Biochemist: Which surface of the target, a bacterial transcriptional regulator, does this nanobody cover?

The target sequence is: MKARIGIASEELVRKYILDISGGKIKHVEGMPNIWFTSLTELSQVLTNDNIKLLNMLSHERSNSVVKLAEITDRSVEELSISIEKLTSKGFVRIEICGNEERLTAIYTSFEFLVGKELETIL

The starting nanobody is: QVQLVESGGGMVQPGGSLRLSCAASGFHIRLYGTSWVRRAPGKGPEWVSTIEALDHTTNYADSVKGRFTISRDNAKNTLYLQMNSLKPEDTALYYCAAHQEPSAEVHWGQGTQVTVSS

Folding the sequences together gives this model.
């Protein structure tokens, strides 16, 4: 599934989201569904390693941090930091079932919407 | 089964204080941007405050800056809003919200009423 990623100020994005939730406007097809405040923030989240993690999650039947650590030969601590960051930005869903957590990659491919015209539309 | 339940609202005189709570279940509140939003009578939703995912970075609307404090207790999976020096214009239904993709929709609680009047 493809994420549409936009760069805009937090204030503009917040207003847009509230206007939709309040019924003032409707979702516009093609608008971003994930937002960053800068390309610097974006690059810190969508690293090559994190994109590889998203691809692994989309192909694995058993999606847990422990299993990923085993497959990648990486520490659970290091992977947990990466997974939590991806989750906070909407690329991963963590489902809590009792004491167990299951990881799902929501997006594995990306479209970037950057520029002054996007800011004007908001 | 994401759920947000607000509490702590009530009636208070101008200058008073209230502390709102928002208990989250079905997700780890630390991993989401979480906000307080209010809806005054006859008005649309107005953003009040946000605490960012993963850290304690906070932001406030100008109208509440210096009077309200947002906080999060990750161990209790609960968001708080400490409201001091309350004014009649703070009267509203207060919602907590958690923001995550894949949609533009915000997960909302049902709200808790705050009424400031003498």
């Amino acid at each position: 599934m493809k994420a549409r990623i936009g760069i805009a100020s937090e204030e503009l994005v917040r207003k847009y989201i509230l206007d939709i939730s309040g019924g003032k406007i409707k979702h516009v097809e093609g608008m971003p569904n994930i937002w960053f405040t800068s390309l610097t923030e974006l690059s810190q989240v969508l690293t090559n390693d994190n994109i590889k993690l998203l691809n692994m999650l989309s192909h694995e039947r058993s999606n847990s941090v422990v299993k990923l650590a085993e497959i990648t030969d990486r520490s659970v601590e290091e992977l947990s930091i990466s997974i939590e960051k991806l989750t906070s930005k909407g690329f991963v869903r963590i489902e809590i079932c009792g004491n167990e957590e299951r990881l799902t990659a929501i997006y594995t491919s990306f479209e970037f919407l950057v520029g002054k015209e996007l800011e004007t539309i908001l | 089964q994401v759920q947000l339940v607000e509490s702590g609202g009530g009636m208070v005189q101008p200058g008073g204080s209230l502390r709102l709570s928002c208990a989250a279940s079905g997700f780890h509140i630390r991993l989401y941007g979480t906000s307080w939003v209010r809806r005054a009578p006859g008005k649309g939703p107005e953003w009040v405050s946000t605490i960012e995912a993963l850290d304690h970075t906070t932001n406030y609307a100008d109208s509440v800056k210096g009077r309200f404090t947002i906080s999060r207790d990750n161990a209790k999976n609960t968001l708080y809003l400490q409201m001091n020096s309350l004014k009649p214009e703070d009267t509203a239904l207060y919602y907590c919200a958690a923001h995550q993709e894949p949609s533009a929709e915000v997960h909302w609680g049902q709200g808790t009423q705050v009424t400031v009047s003498s």

Structural biologist: Its framework lies against the target helix around Arg14 and Leu18. CDR1 and CDR2 meet the helix running from Glu84 through Ser88, with CDR1 also reaching strand residues Ile96 and Glu101, while CDR3 contacts the target around Asn33, Thr87 and Tyr107. Numbering is sequential along each chain, not an antibody scheme. All structures and binding outcomes here are computed predictions, not measurements.

Biochemist: What happens with glycine 26 to serine and leucine 31 to threonine, both in CDR1?

Structural biologist: Gly26 grazes target Ile96, and Leu31 rests against target Glu84 and Thr87. The variant ranks far lower than the start. It has no reliable pose, so contacts cannot tell us which replacement is responsible.

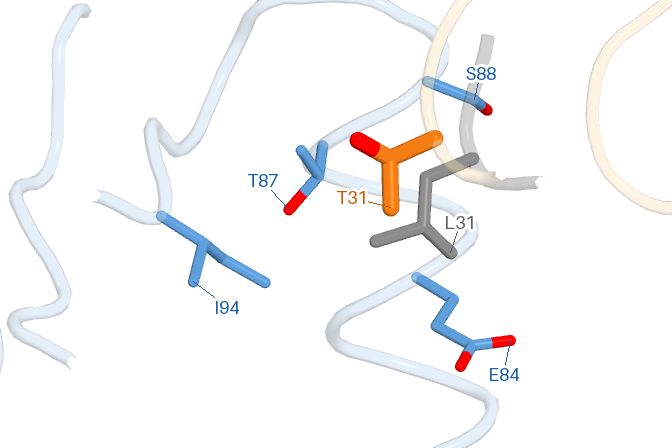
Leucine 31 to threonine near target Glu84 and Thr87, with the old side chain gray, the new one orange and target residues blue. Here and below, any dashes link polar atoms that lie close in one sampled model; the text follows the consensus of the predictions, so the two can differ.

Biochemist: And histidine 28 to leucine in CDR1, with proline 102 to tyrosine in CDR3?

Structural biologist: His28 touches target Ile96 and hydrogen-bonds to target Glu101. Pro102 lies against target Ile106 and Tyr107, its backbone bonding to the latter. Predicted affinity falls. The pose is uncertain, so a loss of those bonds is only a possible reason.

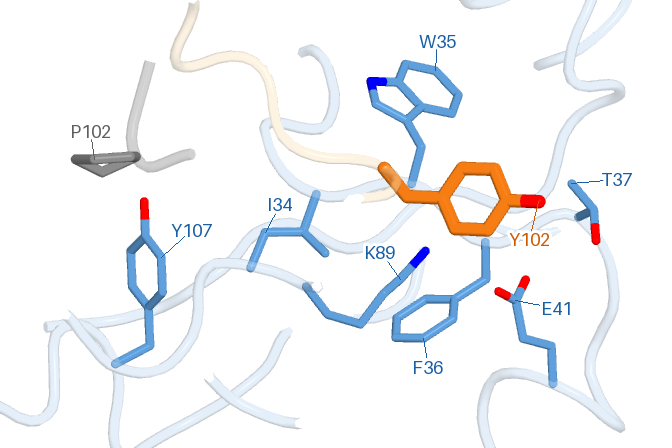
Proline 102 to tyrosine, overlaid on the earlier pose, near target Trp35 and Tyr107.

Biochemist: What about leucine 54 to tyrosine in CDR2 and alanine 104 to leucine in CDR3?

Structural biologist: Leu54 sits on target Glu84, Lys85 and Ser88, while Ala104 just reaches target Ile17 and Ile20. This is expected to be a much weaker binder. Larger side chains might crowd the interface, but no dependable pose shows it.

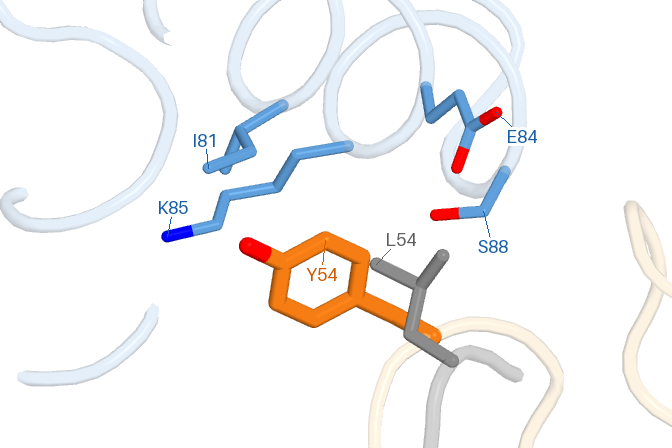
Leucine 54 to tyrosine beside target Glu84, Lys85 and Ser88.

Biochemist: Within CDR3, how do glutamine 100 to tryptophan and glutamate 101 to glycine fare?

Structural biologist: Gln100 hydrogen-bonds to the target backbone at Thr87 and Val92, and the binder's Glu101 touches target Asn33 and Ile34. The variant ranks higher and becomes the best design so far. Trp100 leans on target Arg93, Gly101 has no steady partner, and Pro102 loses its bond to target Tyr107. These contacts don't explain the gain; glycine may relax the loop or remove an unhelpful charge.

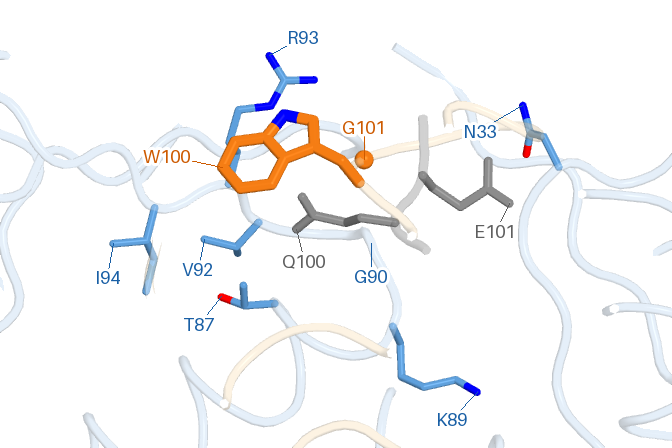
Glutamine 100 to tryptophan and glutamate 101 to glycine, with target Asn33, Thr87, Val92 and Arg93.

Biochemist: From there, what of tryptophan 100 to glutamine with proline 102 to tyrosine?

Structural biologist: Trp100 touches target Arg93, and Pro102 target Tyr107. Predicted affinity rises, and both replacements carry forward. Gln100 regains its backbone partners and touches target Gly90. Tyr102 hydrogen-bonds to target Glu10, lies against Val13 and Trp35, and pairs backbones with Trp35. Binder Gly101 now bonds to the backbone of target Ser88, though binder Tyr32 leaves target Thr87. Tyr102 appeared earlier in a lower-ranked variant, so its value may depend on context, perhaps the neighboring glycine.

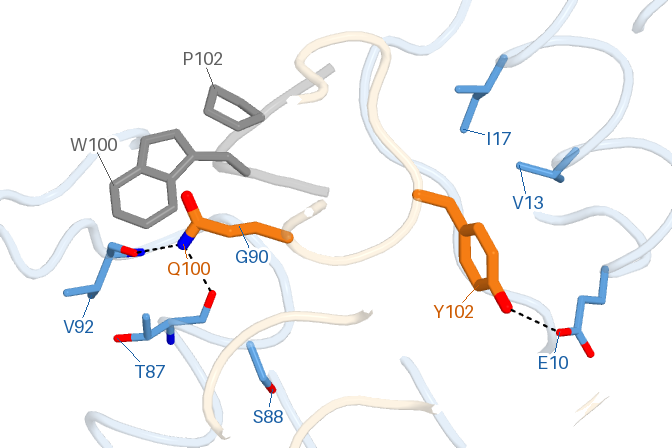
Tryptophan 100 to glutamine and proline 102 to tyrosine near target Glu10, Val13 and Thr87, with the old binder overlaid on the new pose.

Biochemist: How about leucine 31 to tyrosine, plus asparagine 59 to histidine in CDR2?

Structural biologist: Leu31 still rests on target Glu84 and Thr87, and Asn59 skims target Glu10. The pair ranks far lower. Tyr31 adds contact with target Ile94 and a hydrogen bond to target Glu101, while His59 stays peripheral. However, binder Ala53 leaves target Ser88 and Tyr102 loses its backbone bond, suggesting that the nanobody shifts.

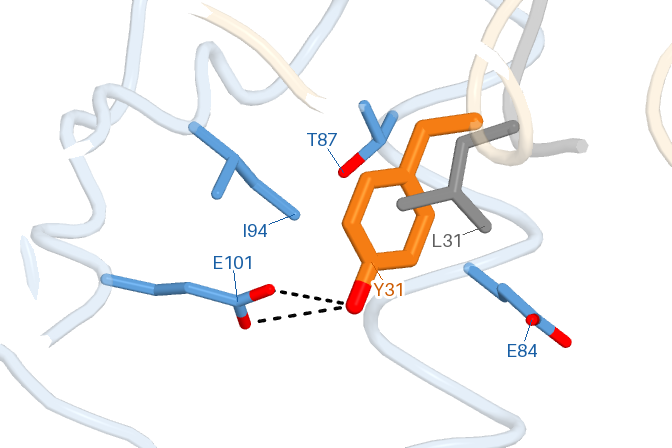
Leucine 31 to tyrosine among target Glu84, Thr87, Ile94 and Glu101.

Biochemist: And leucine 31 to tyrosine with serine 103 to glutamate in CDR3?

Structural biologist: Leu31 has the same helix contacts, and Ser103 brushes target Ile17 and Asn33. Predicted affinity falls sharply. Tyr31 reaches target Ile94 and Glu103 hydrogen-bonds to target Asn33, but Ala53 loses its contact, and Tyr102 loses its backbone bond and its packing against target Glu10. The shared tyrosine replacement is the likely cause.

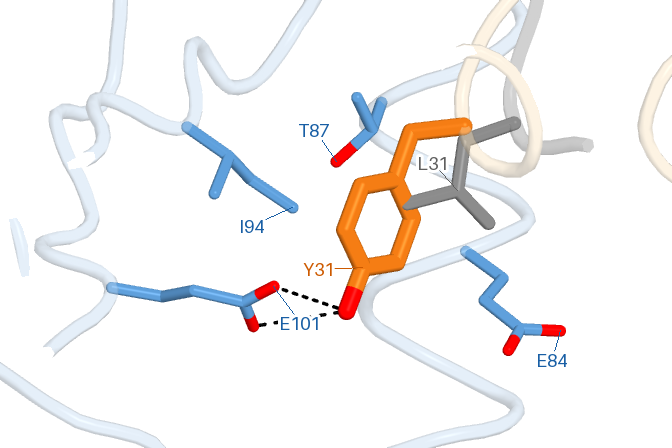
Leucine 31 to tyrosine beside target Glu84, Thr87 and Ile94.

Biochemist: What does leucine 31 to tyrosine do alone?

Structural biologist: Changing only that leucine, against target Glu84 and Thr87, gives a far lower rank, so this replacement suffices. Tyr31 keeps those partners and adds target Ile94 and Glu101, yet Ala53 again leaves target Ser88. The ring probably props the neighboring loop off the helix, showing how local gains can accompany a poorer overall fit.

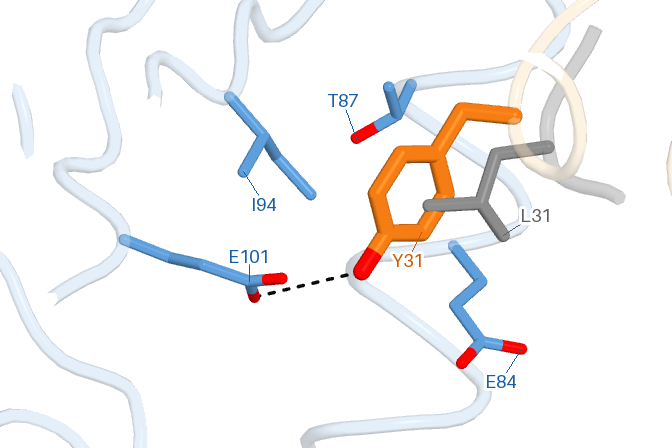
Leucine 31 to tyrosine with target Thr87, Ile94 and Glu101.

Biochemist: What about tyrosine 102 to valine and serine 103 to leucine?

Structural biologist: Tyr102 engages target Glu10, Val13 and Trp35, whereas Ser103 makes only glancing contact. The rank is about the same, so neither is kept. Val102 touches target Val13 and Arg14, and Leu103 meets target Ile17. New nonpolar packing may offset the lost hydrogen bonds.

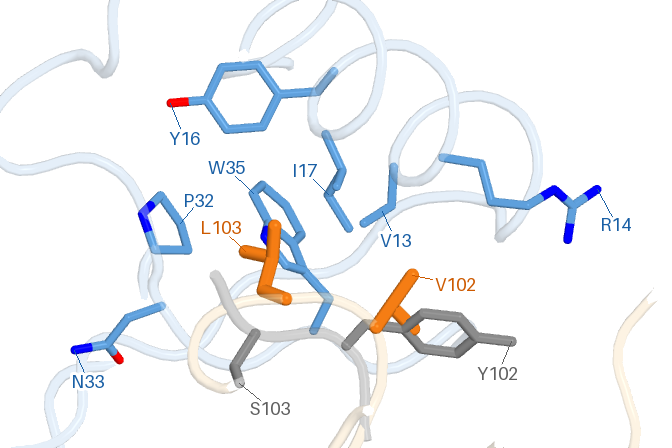
Tyrosine 102 to valine and serine 103 to leucine near target Val13, Arg14 and Ile17.

Biochemist: Suppose histidine 28 to threonine accompanies leucine 31 to tyrosine?

Structural biologist: His28 holds target Ile96 and Glu101, and Leu31 target Glu84 and Thr87. A much weaker binder is expected. Thr28 hardly reaches Ile96, Tyr31 bonds to target Glu101, and the Ala53 contact and Tyr102 backbone bond disappear. A smaller neighbor apparently cannot compensate for the ring.

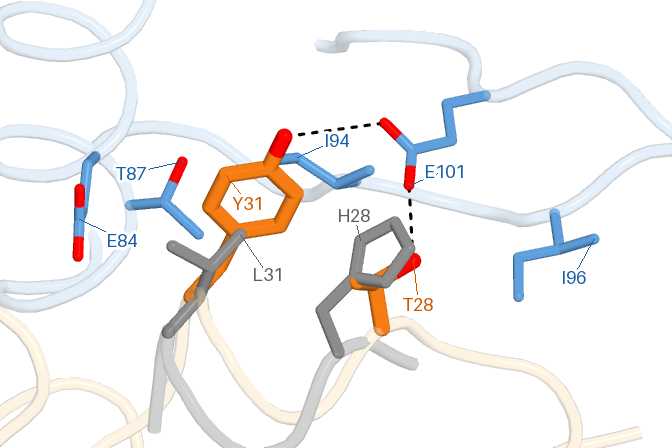
Histidine 28 to threonine and leucine 31 to tyrosine, with target Glu84, Ile96 and Glu101.

Biochemist: And leucine 31 to tyrosine with leucine 54 to isoleucine?

Structural biologist: Both leucines touch target Glu84, with Leu31 also on Thr87 and Leu54 on Ser88. This ranks far lower too. Ile54 meets target Lys85 and Ser88, and Tyr31 reaches target Ile94 and Glu101. The same Ala53 and Tyr102 losses recur, again pointing to bulk at position 31.

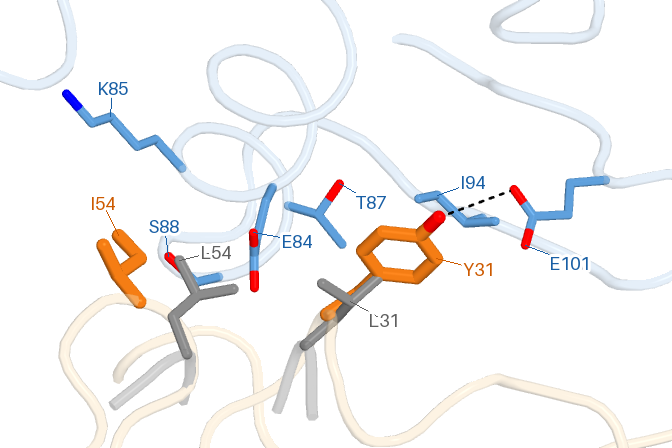
Leucine 31 to tyrosine and leucine 54 to isoleucine along target Glu84, Lys85, Thr87 and Ser88.

Biochemist: How does histidine 28 to arginine compare?

Structural biologist: His28 lies on target Ile96 and bonds to target Glu101. Predicted affinity is essentially unchanged, and histidine stays. Arg28 forms salt bridges with target Glu84 and Glu101, which may only repay the lost packing and the cost of stripping water from the charges.

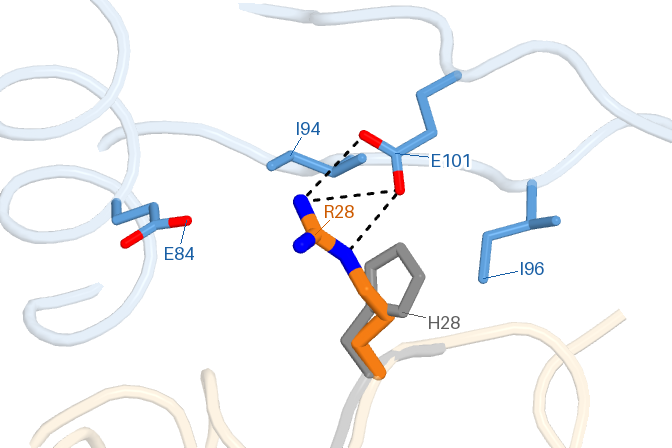
Histidine 28 to arginine near target Glu84, Ile96 and Glu101.

Biochemist: And glycine 26 to leucine?

Structural biologist: Gly26 skims the target strand from Ile94 to Ile96. The variant ranks about level and is not retained. Leu26 only grazes Ile96, so its side chain probably buries little surface.

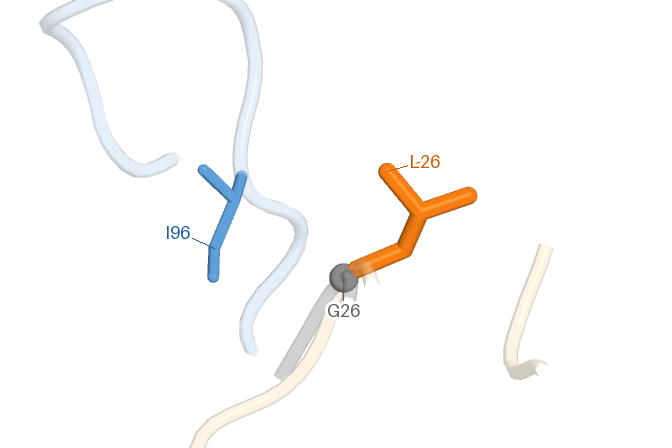
Glycine 26 to leucine beside target Ile96.

Biochemist: What about alanine 104 to valine?

Structural biologist: Ala104 now makes only faint contact with target Asn33. The variant is expected to be a stronger binder and becomes the best design so far. Val104 nestles against target Ile20, His27 and Asn33, and forms a backbone hydrogen bond with Asn33. Its branched side chain likely fills spare room and favors an extended backbone suited to that pairing.

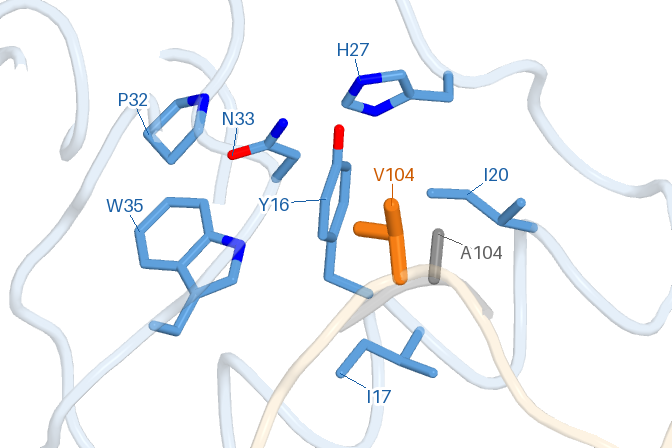
Alanine 104 to valine among target Ile20, His27 and Asn33.

Biochemist: On that design, what do glycine 26 to phenylalanine and glutamine 100 to histidine do?

Structural biologist: Here Gly26 pairs backbones with target Ile96, and Gln100 bridges the target backbone at Thr87 and Val92, beside Gly90. Predicted affinity falls steeply. Phe26 keeps its bond, but His100 loses the one to Val92, and binder His28, Pro45 and Val104 each shed some packing. A rigid ring may not span the site as glutamine does, though neither replacement is isolated.

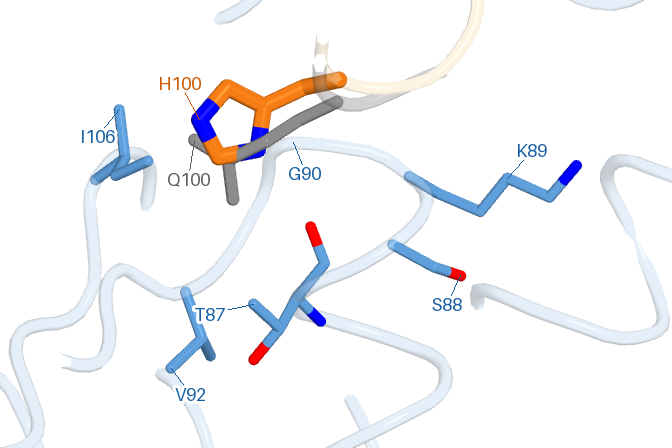
Glutamine 100 to histidine near target Thr87, Gly90 and Val92.

Biochemist: How does histidine 28 to arginine fare with Val104 present?

Structural biologist: His28 contacts target Ile96 and Glu101, hydrogen-bonding to the latter. The rank hardly moves, so histidine remains. Arg28 makes a salt bridge to that glutamate and Leu54 gains target Lys85, but Gly26 loses its backbone bond, plausibly an even trade.

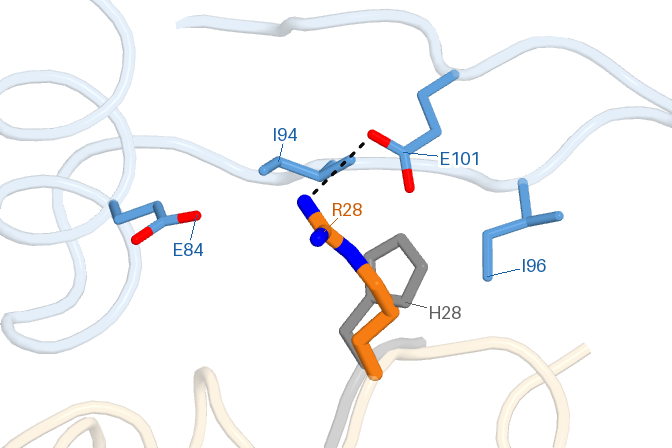
Histidine 28 to arginine with target Ile96 and Glu101.

Biochemist: And serine 103 to threonine with valine 106 to isoleucine, both in CDR3?

Structural biologist: Both old residues brush target Ile17, and Ser103 also skims Asn33 and Ile34. Predicted affinity holds about steady, and neither carries forward. Thr103 bonds to the backbone of target Asn33, Ile106 settles on Ile17, and Leu54 gains Lys85. Losses may cancel these gains: Gly26 and Val104 give up their backbone bonds, and Val104 leaves target His27.

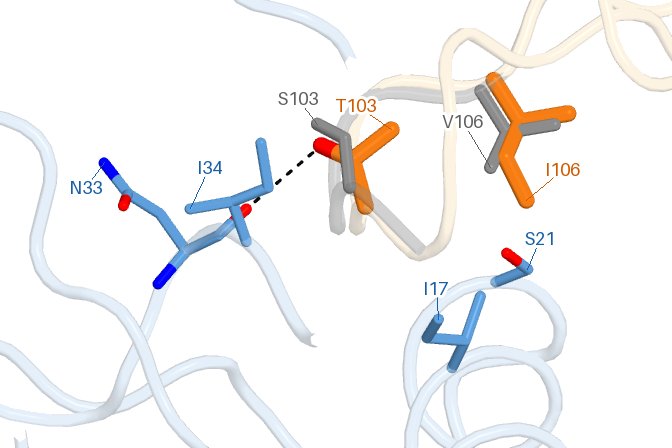
Serine 103 to threonine and valine 106 to isoleucine near target Ile17 and Asn33.

Biochemist: What of arginine 30 to phenylalanine in CDR1, with glutamine 100 to leucine?

Structural biologist: Arg30 forms a salt bridge with target Glu84, and Gln100 bonds to target Thr87 and Val92. The variant ranks far lower. Phe30 and Leu100 merely touch target Glu84 and Gly90, respectively. Binder Asn59 and Glu105 gain polar contacts with target Glu10 and Arg93, but Tyr102 and Val104 lose their backbone bonds and Pro45 leaves target Gly22. Nonpolar side chains probably leave polar target groups unsatisfied, though either replacement could dominate.

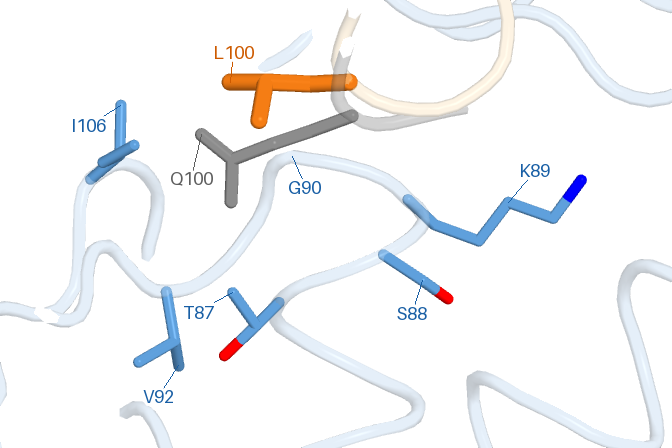
Glutamine 100 to leucine beside target Thr87, Gly90 and Val92.

Biochemist: Which design is best overall?

Structural biologist: The one carrying glutamate 101 to glycine, proline 102 to tyrosine and alanine 104 to valine. It ranks far higher than the start, with a confidently predicted interface.

Its sequence is: QVQLVESGGGMVQPGGSLRLSCAASGFHIRLYGTSWVRRAPGKGPEWVSTIEALDHTTNYADSVKGRFTISRDNAKNTLYLQMNSLKPEDTALYYCAAHQGYSVEVHWGQGTQVTVSS

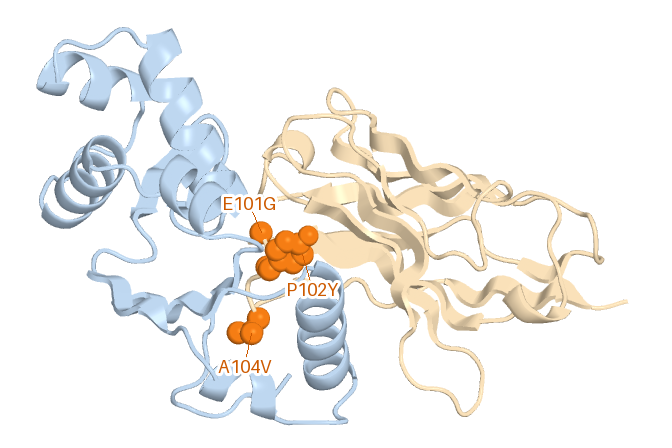
The whole final complex, with the target pale blue, the binder pale orange and side chains that differ from the start as orange spheres.

Biochemist: So what does this target want from a binder?

Structural biologist: The predictions favor a CDR3 that hydrogen-bonds to the target's backbone while covering nearby nonpolar surface. Gln100 supplies an amide for target Thr87 and Val92, flexible Gly101 pairs with target Ser88, and Tyr102 spans target Glu10, Val13 and Trp35, although valine there with leucine at 103 does about as well. The clearest single gain is a small, branched hydrophobic residue at 104, against target Ile20, His27 and Asn33.

In CDR1, they favor leucine at 31 and a hydrogen-bond donor, histidine or arginine, at 28 facing target Glu101, with Arg30 retained opposite target Glu84. Binder Ala53 and Leu54 stay close to target Ser88, while framework Val37 and Trp47 cover target Leu18 and Arg14.

They argue most firmly against tyrosine at 31. Histidine or leucine at 100, phenylalanine at 30, threonine at 31, tyrosine at 54 and leucine at 104 also warrant caution, though each appears only alongside another replacement. Throughout, an added contact tends to bring little predicted benefit when it displaces existing packing or backbone bonds.